# Antibody Fv designs against a hemerythrin-like protein

The target was a hemerythrin-like domain-containing protein from a Desulfobulbaceae bacterium.

Target sequence: MNTISIHWTPDLAVGITEIDDQHRQLFSLLADFYTNLQKGAGRDVLAKMLEDLMTYAGQHFIAEEAYLKDHPDLAQHRQQHYSFIKQMNQFERDYLLGNISLSVDMVKYVTNWLQGHISDIDKEFFSSMQSKAE

Starting Fv, numbered sequentially along each chain: VH: EVKLEESGGGLVQPGGSMKLSCAASGFFFGRHSMNWVRQSPEKGLEWVAEIRNKLNNYAIYYAESVKERFTILRDDSKSSVYLQMNSLRAEDTGIYYCSRPFSYGGVGPRFRLDVWGAGTTVTVSS VL: DIQMTQSPTSLSASVGETVTITCRTSENINNYLTWYQQKQGKSPQVLVYNAAFLEDGVPSRFSGSGSGTQYSLKINSLQPEDFGTYYCQHISSSTITFGGGTKLEIK

Backbone model:
């Protein structure tokens, strides 16, 4: 039994309701994809779920960067968003070319990235912006 | 492999018309904006037109130099983008590239043009 | 529209030299600047994005810098494969603008 823990937890909260809700939704979309992958869902179903995940991630990065627009290290934060999108484009290309065996690797990548990015980067950036504003 | 393949170039007289095509593969075409960029020895690279994706209501933008003479079109079901060129002038001569911008999953601003085709040559000469 | 002025228009250099190409903009573009390399007979390829970040696979001898209205591309220790044409570029909400290009030739 291979299980990947795909859950938002309260210790990942960054303190901005819109952003925390979006983080929860990203984990939910990823968990839904993994469940369907394990059930042997067809290629068209998984492709649509991947498109929806990518679109939502993009919308989330736009909203997150708007909250951080005045942060002095916004460019470094964007670099992490760029790297994520580039890696997901690689998974998308591999998927379209028939390399579906990489779908579990994609789930592992996204899970680890979300947890690490939120806990190590987003929380620091949003905390520093709140301290500065006070 | 991600690929863009232009076609439809050739020789045309001033005042004439030509339609360029670009076929895409290896990515979810409908989630991306698409661009035409041209190149001549005199001007180097020059952006021509952009058509945004369905999420952005297929918004269209043109360089001022081609506005009202060129029409960019897309057909997501064929993973293709087109450039209809009318009232062609000598200064429209060049290599025409199809290009895909990098953006966050097809959403928001476009940051750079990360995929290019090999180009198709248009020559406007009498 | 944003005006982008590249300099020099052409540059001759020997293998092993270090060169710098500049791009000046008519208004602050907040580091939304891309450098492209175009080798003879090929389509352009991204070298540097967001003013200072290398695209994957680009050798570390390339570096970008600058802010506001002035940006530079530096190529340390030129290699034979670095000769070609270089373009800076900016994308706004409604337009895409390229610099005039810099042709880098072997001396």
């Amino acid at each position: 039994m291979n299980t990947i823990s795909i859950h938002w937890t309260p210790d990942l909260a960054v303190g901005i309701t819109e952003i925390d809700d979006q983080h929860r939704q990203l984990f939910s979309l990823l968990a839904d994809f993994y469940t369907n992958l394990q059930k042997g869902a067809g290629r068209d179903v998984l492709a649509k779920m991947l498109e929806d995940l990518m679109t939502y991630a993009g919308q989330h990065f736009i909203a997150e960067e708007a909250y951080l627009k005045d942060h002095p290290d916004l460019a470094q934060h964007r670099q992490q968003h760029y790297s994520f999108i580039k890696q997901m484009n690689q998974f998308e290309r591999d998927y379209l070319l028939g390399n579906i065996s990489l779908s579990v690797d994609m789930v592992k990548y996204v899970t680890n990235w979300l947890q690490g990015h939120i806990s190590d980067i987003d929380k620091e950036f949003f905390s520093s912006m709140q301290s500065k504003a006070e | 492999e991600v690929k863009l393949e232009e076609s439809g170039g050739g020789l045309v007289q001033p005042g004439g018309s030509m339609k360029l095509s670009c076929a895409a593969s290896g990515f979810f075409f409908g989630r991306h904006s698409m661009n035409w960029v041209r190149q001549s020895p005199e001007k180097g690279l020059e952006w021509v037109a952009e058509i945004r994706n369905k999420l952005n209501n297929y918004a269209i933008y043109y360089a001022e130099s081609v506005k009202e003479r060129f029409t960019i079109l897309r057909d997501d079901s064929k993973s293709s983008v087109y450039l209809q060129m009318n009232s062609l002038r000598a200064e429209d001569t060049g290599i025409y590239y199809c290009s895909r911008p990098f953006s966050y999953g097809g959403v928001g601003p476009r940051f750079r043009l990360d995929v290019w085709g090999a180009g198709t040559t248009v020559t406007v000469s009498s | 529209d944003i005006q982008m002025t590249q300099s020099p228009t052409s540059l001759s250099a020997s293998v092993g030299e270090t060169v710098t190409i500049t791009c000046r903009t008519s208004e602050n573009i907040n580091n939304y600047l891309t450098w492209y390399q175009q080798k003879q007979g090929k389509s352009p390829q991204v070298l540097v994005y967001n003013a200072a970040f290398l695209e994957d696979g680009v050798p570390s001898r390339f570096s970008g810098s600058g802010s506001g209205t002035q940006y530079s591309l530096k190529i340390n220790s030129l290699q034979p494969e670095d000769f070609g044409t270089y373009y800076c570029q900016h994308i706004s909400s409604s337009t895409i603008t390229f610099g005039g290009g810099t042709k880098l030739e072997i001396k």

All structures and binding effects described here were computed, not measured.

## CDR-H3 and VL around target Tyr82

The first design put asparagine in place of VH Tyr104, which lay against target Gly58, Phe61, Ile62, Glu65, His81, Tyr82 and Ile85 and hydrogen-bonded to Glu65. This was predicted to destabilize the complex severely. No reliable binding mode emerged, probably because a short amide could not fill the ring's space.

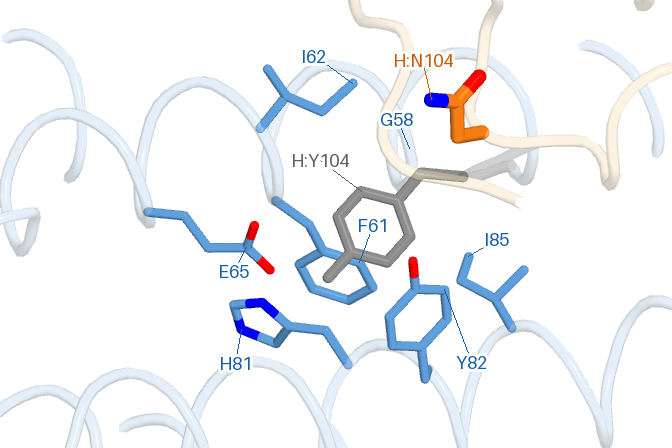
Asparagine in place of VH Tyr104 near target Phe61, Glu65 and Ile85, with the old side chain gray, the new one orange and target residues blue. Each close-up shows one of several predicted models, with close polar atoms joined by dashes; a bond that most other predictions lack is treated as absent in the text.

Methionine was tried in place of VL Tyr49, a framework residue that hydrogen-bonded to target Gln79 and rested on Tyr82. The predicted effect was neutral, and the starting Fv remained the reference. Methionine kept the Tyr82 contact, suggesting that the lost hydrogen bond mattered little.

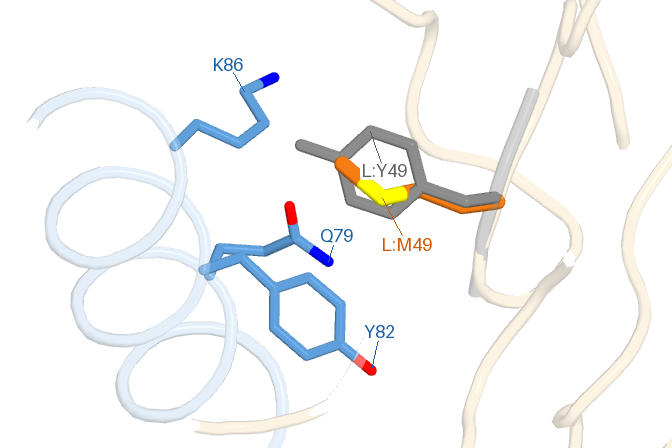
Methionine in place of VL Tyr49, with target Gln79, Tyr82 and Lys86.

Next came isoleucine in place of VH Tyr104, the ring between target Phe61 and Ile85. This design was predicted to bind more weakly. Isoleucine touched target Met54 and Ile85, while VH Pro109 met Phe61 and Glu65 and the VH Arg110 backbone bonded to Arg78. The loop seemed to have rearranged without making up for tyrosine's shape and hydroxyl.

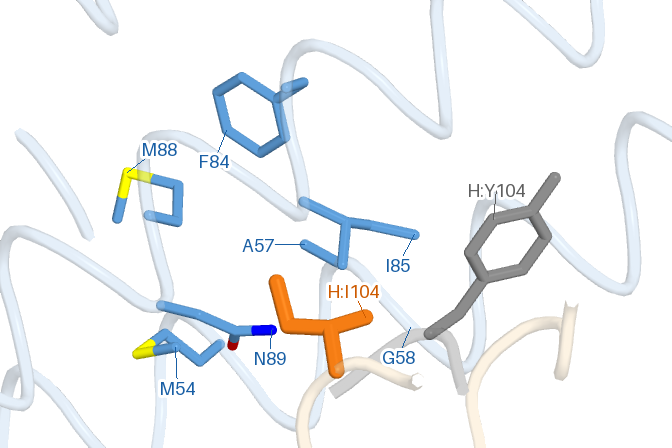
Isoleucine in place of VH Tyr104, with target Met54, Gly58 and Ile85.

Aspartate in place of VH Phe102 removed a ring that sat against target Tyr82, Ile85 and Lys86. The substitution was predicted to be deleterious. Aspartate only grazed target Asn89, and VH Phe28 lost touch with Leu50. Despite the nearby lysine, this patch apparently needed nonpolar surface more than a negative charge.

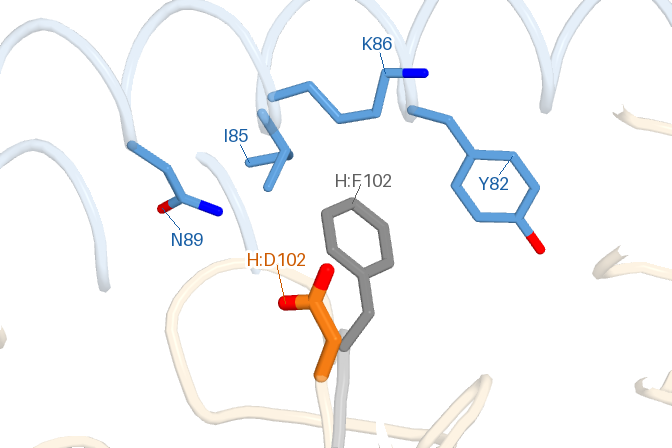
Aspartate in place of VH Phe102, with target Tyr82, Ile85, Lys86 and Asn89.

VH Phe111 also leaned on target Tyr82, and serine in its place was predicted to destabilize the complex. Serine made no lasting target contact, probably being too short, and a new contact between VH Phe28 and target Met54 did not compensate.

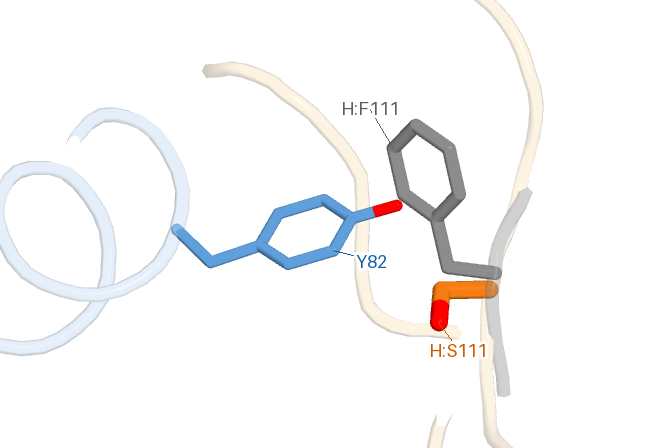
Serine in place of VH Phe111, with target Tyr82.

## CDR-H1 near target Glu51 and Glu92

Phenylalanine was placed at VH Arg31, which touched target Glu51 and Met54 and formed a salt bridge with Glu92. Weaker binding was predicted. The ring lay along Glu51, Met54 and Thr55, but this evidently did not repay the loss of a positive charge between acidic residues.

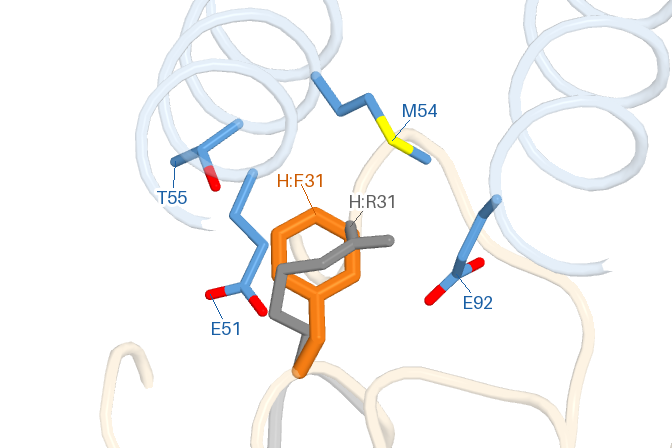
Phenylalanine in place of VH Arg31, with target Glu51, Met54, Thr55 and Glu92.

Another design had tryptophan in place of VH Phe28, which contacted target Leu50, Glu51, Glu92 and Leu96. It was predicted to bind more tightly and became the reference, so Trp28 was carried forward. The larger ring gave up Glu51 but reached Ala47 and Tyr95, plausibly covering this largely nonpolar patch more fully. Elsewhere, VH Leu55 met target Thr55, and VH Val2 left Arg93.

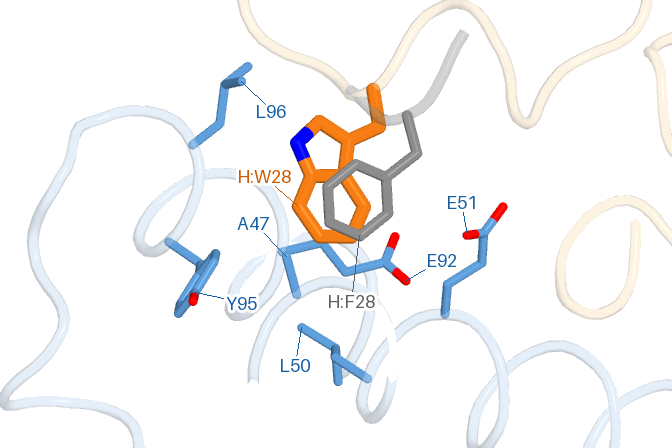
Tryptophan in place of VH Phe28, with target Ala47, Leu50, Glu92, Tyr95 and Leu96.

## CDR-H3 beside target Ile62 and Tyr82

Arginine in place of VH Gly108 altered a position that only brushed target Ile62. This was predicted to be strongly deleterious. Arginine made similarly faint contact, and the VL Asn30 backbone gained a hydrogen bond to target Arg78. These contacts did not explain the result, though the loop may have needed glycine's backbone freedom.

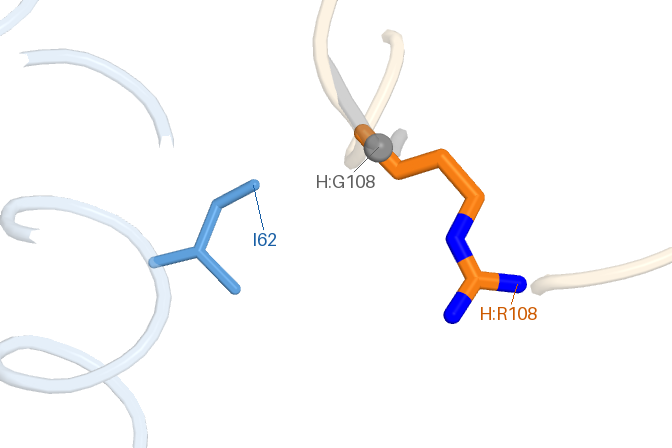
Arginine in place of VH Gly108, with target Ile62.

With methionine in place of VH Phe111, the neighbor of target Tyr82, the Fv was predicted to bind more weakly than the reference. Methionine still touched Tyr82, but VH Pro109 lost contact with target Ile62. Together with the serine result, this suggested that a rigid ring helped support the loop.

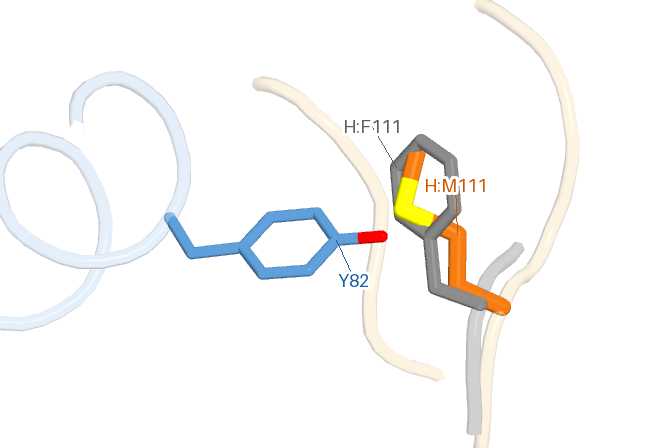
Methionine in place of VH Phe111, with target Tyr82.

## The CDR-H1 salt bridge

Glutamine in place of VH Arg31 exchanged the charged partner of target Glu92 for an uncharged polar residue. The substitution was predicted to destabilize the complex. Glutamine rested on target Glu51, while VH Trp28 gained contact with Glu51 and a backbone hydrogen bond to Glu92. As with phenylalanine, the missing salt bridge was the likely cost.

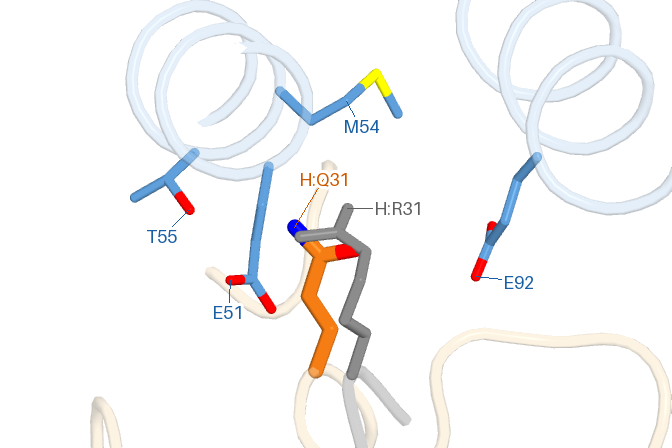
Glutamine in place of VH Arg31, with target Glu51 and Glu92.

## CDR-H3 and CDR-L2 near target Ile85 and Lys86

VH Gly105 made only glancing contact with target Met54 and Ile85. With arginine in its place, binding was predicted to be much weaker. The Fv found no dependable pose, perhaps because there was no room for a long side chain so close to the target's helices.

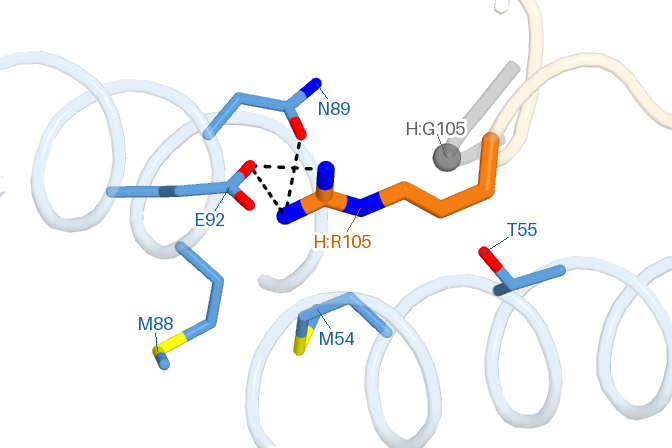
Arginine in place of VH Gly105, with target Met54, Asn89 and Glu92.

Threonine in place of VL Asp56, in CDR-L2, removed a salt bridge with target Lys86. Predicted binding was essentially unchanged, and the reference kept aspartate. Threonine hydrogen-bonded to the same lysine, which apparently served about as well.

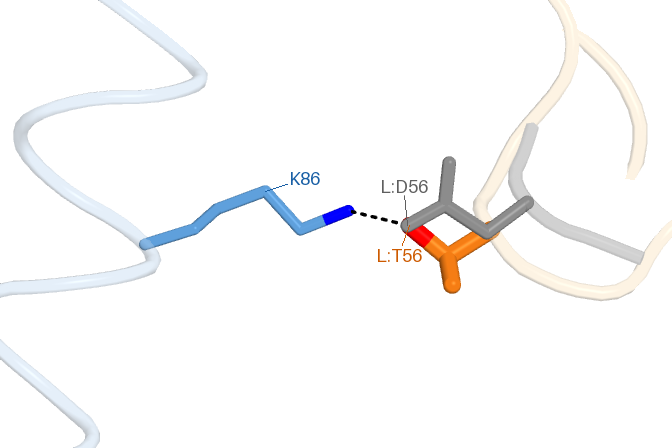
Threonine in place of VL Asp56, with target Lys86.

Tryptophan was then tried in place of VH Tyr104, which still bonded to target Glu65 amid Gly58, Phe61, His81, Tyr82 and Ile85. A large destabilization was predicted, and the complex could not be modelled reliably. Since smaller residues had also lost ground, the site probably matched tyrosine's particular size and hydroxyl position.

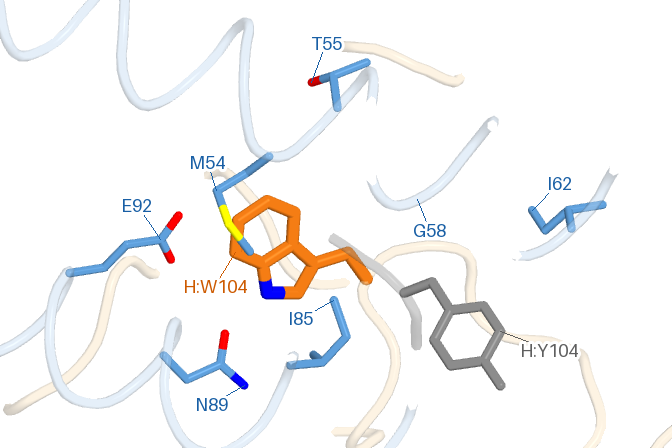
Tryptophan in place of VH Tyr104, overlaid on the reference's pose, with target Gly58, Ile62 and Ile85.

Asparagine in place of VH Arg112 removed a positive charge close to target Lys86. This was predicted to stabilize the complex, and the design became the reference. Asn112 and VL Glu55 hydrogen-bonded to target Tyr82, which lost its contacts with VH Tyr104 and Phe111. Lys86 paired with VH Asp114 instead of VL Asp56, and the VL Asn30 backbone bonded to target Arg78. Relief of charge repulsion probably allowed this polar network to form.

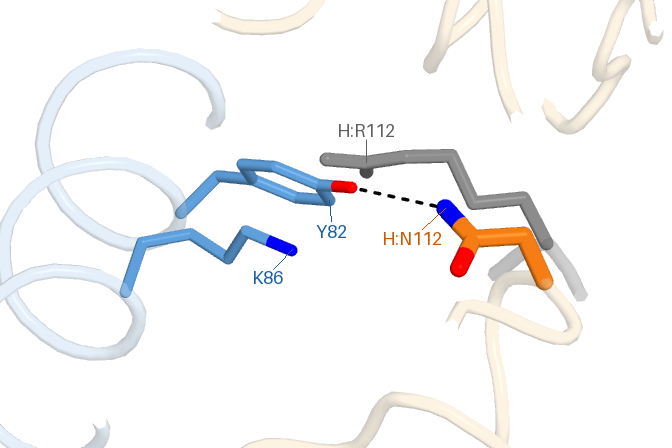
Asparagine in place of VH Arg112, with target Tyr82 and Lys86.

## CDR-H1 at the target Leu50 patch

Asparagine was placed at VH Trp28, which covered target Ala47, Leu50, Glu92, Tyr95 and Leu96 and bonded to Glu92 through its backbone. The substitution was predicted to be neutral, so tryptophan stayed. Asparagine hydrogen-bonded to Glu51 and Glu92 and still lay against the latter. Polar bonds to the patch's acidic edge apparently could replace broad nonpolar coverage.

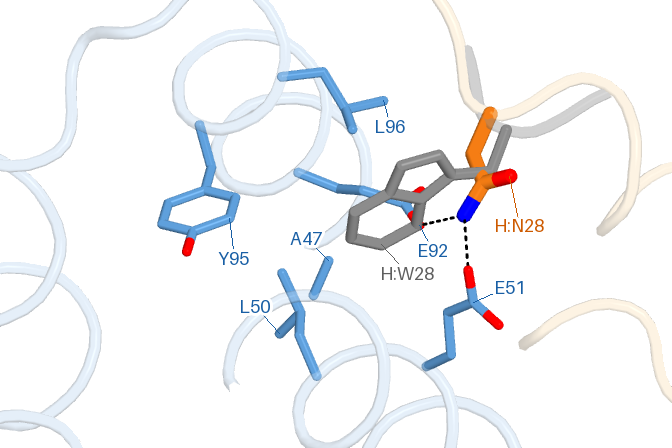
Asparagine in place of VH Trp28, with target Leu50, Glu51, Glu92 and Tyr95.

## The interface as a whole

The best design carried tryptophan in place of VH Phe28 and asparagine in place of VH Arg112. It was predicted to bind much more tightly than the starting Fv, with a confidently modelled interface.

Final sequence: VH: EVKLEESGGGLVQPGGSMKLSCAASGFWFGRHSMNWVRQSPEKGLEWVAEIRNKLNNYAIYYAESVKERFTILRDDSKSSVYLQMNSLRAEDTGIYYCSRPFSYGGVGPRFNLDVWGAGTTVTVSS VL: DIQMTQSPTSLSASVGETVTITCRTSENINNYLTWYQQKQGKSPQVLVYNAAFLEDGVPSRFSGSGSGTQYSLKINSLQPEDFGTYYCQHISSSTITFGGGTKLEIK

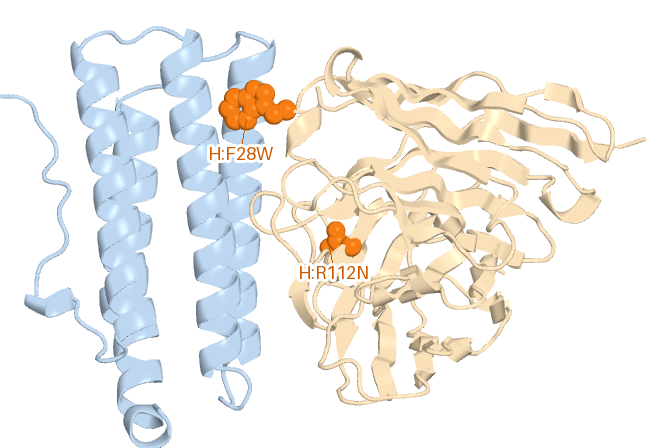
The final complex, with the target pale blue, the Fv pale orange and the substituted side chains as orange spheres.

The predictions favored an aromatic core in CDR-H3. This meant tyrosine at VH 104, among target Phe61, His81 and Ile85 and bonded to Glu65, and phenylalanine at VH 102, against Tyr82, Ile85 and Lys86. Phenylalanine was also preferred at VH 111, although that was tested only before Asn112 displaced its target contact.

In CDR-H1, the predictions favored arginine at VH 31 to pair with target Glu92, and either a broad tryptophan or a hydrogen-bonding asparagine at VH 28. Around target Tyr82 and Lys86, they favored an uncharged polar residue at VH 112, with acidic partners at VH Asp114 and VL Glu55. VL 49 and 56 each tolerated the substitution tried.

The changes to avoid, by prediction, were replacing VH Tyr104, putting a bulky arginine at VH Gly105 or Gly108, removing the charge at VH 31, and placing a positive charge beside target Lys86.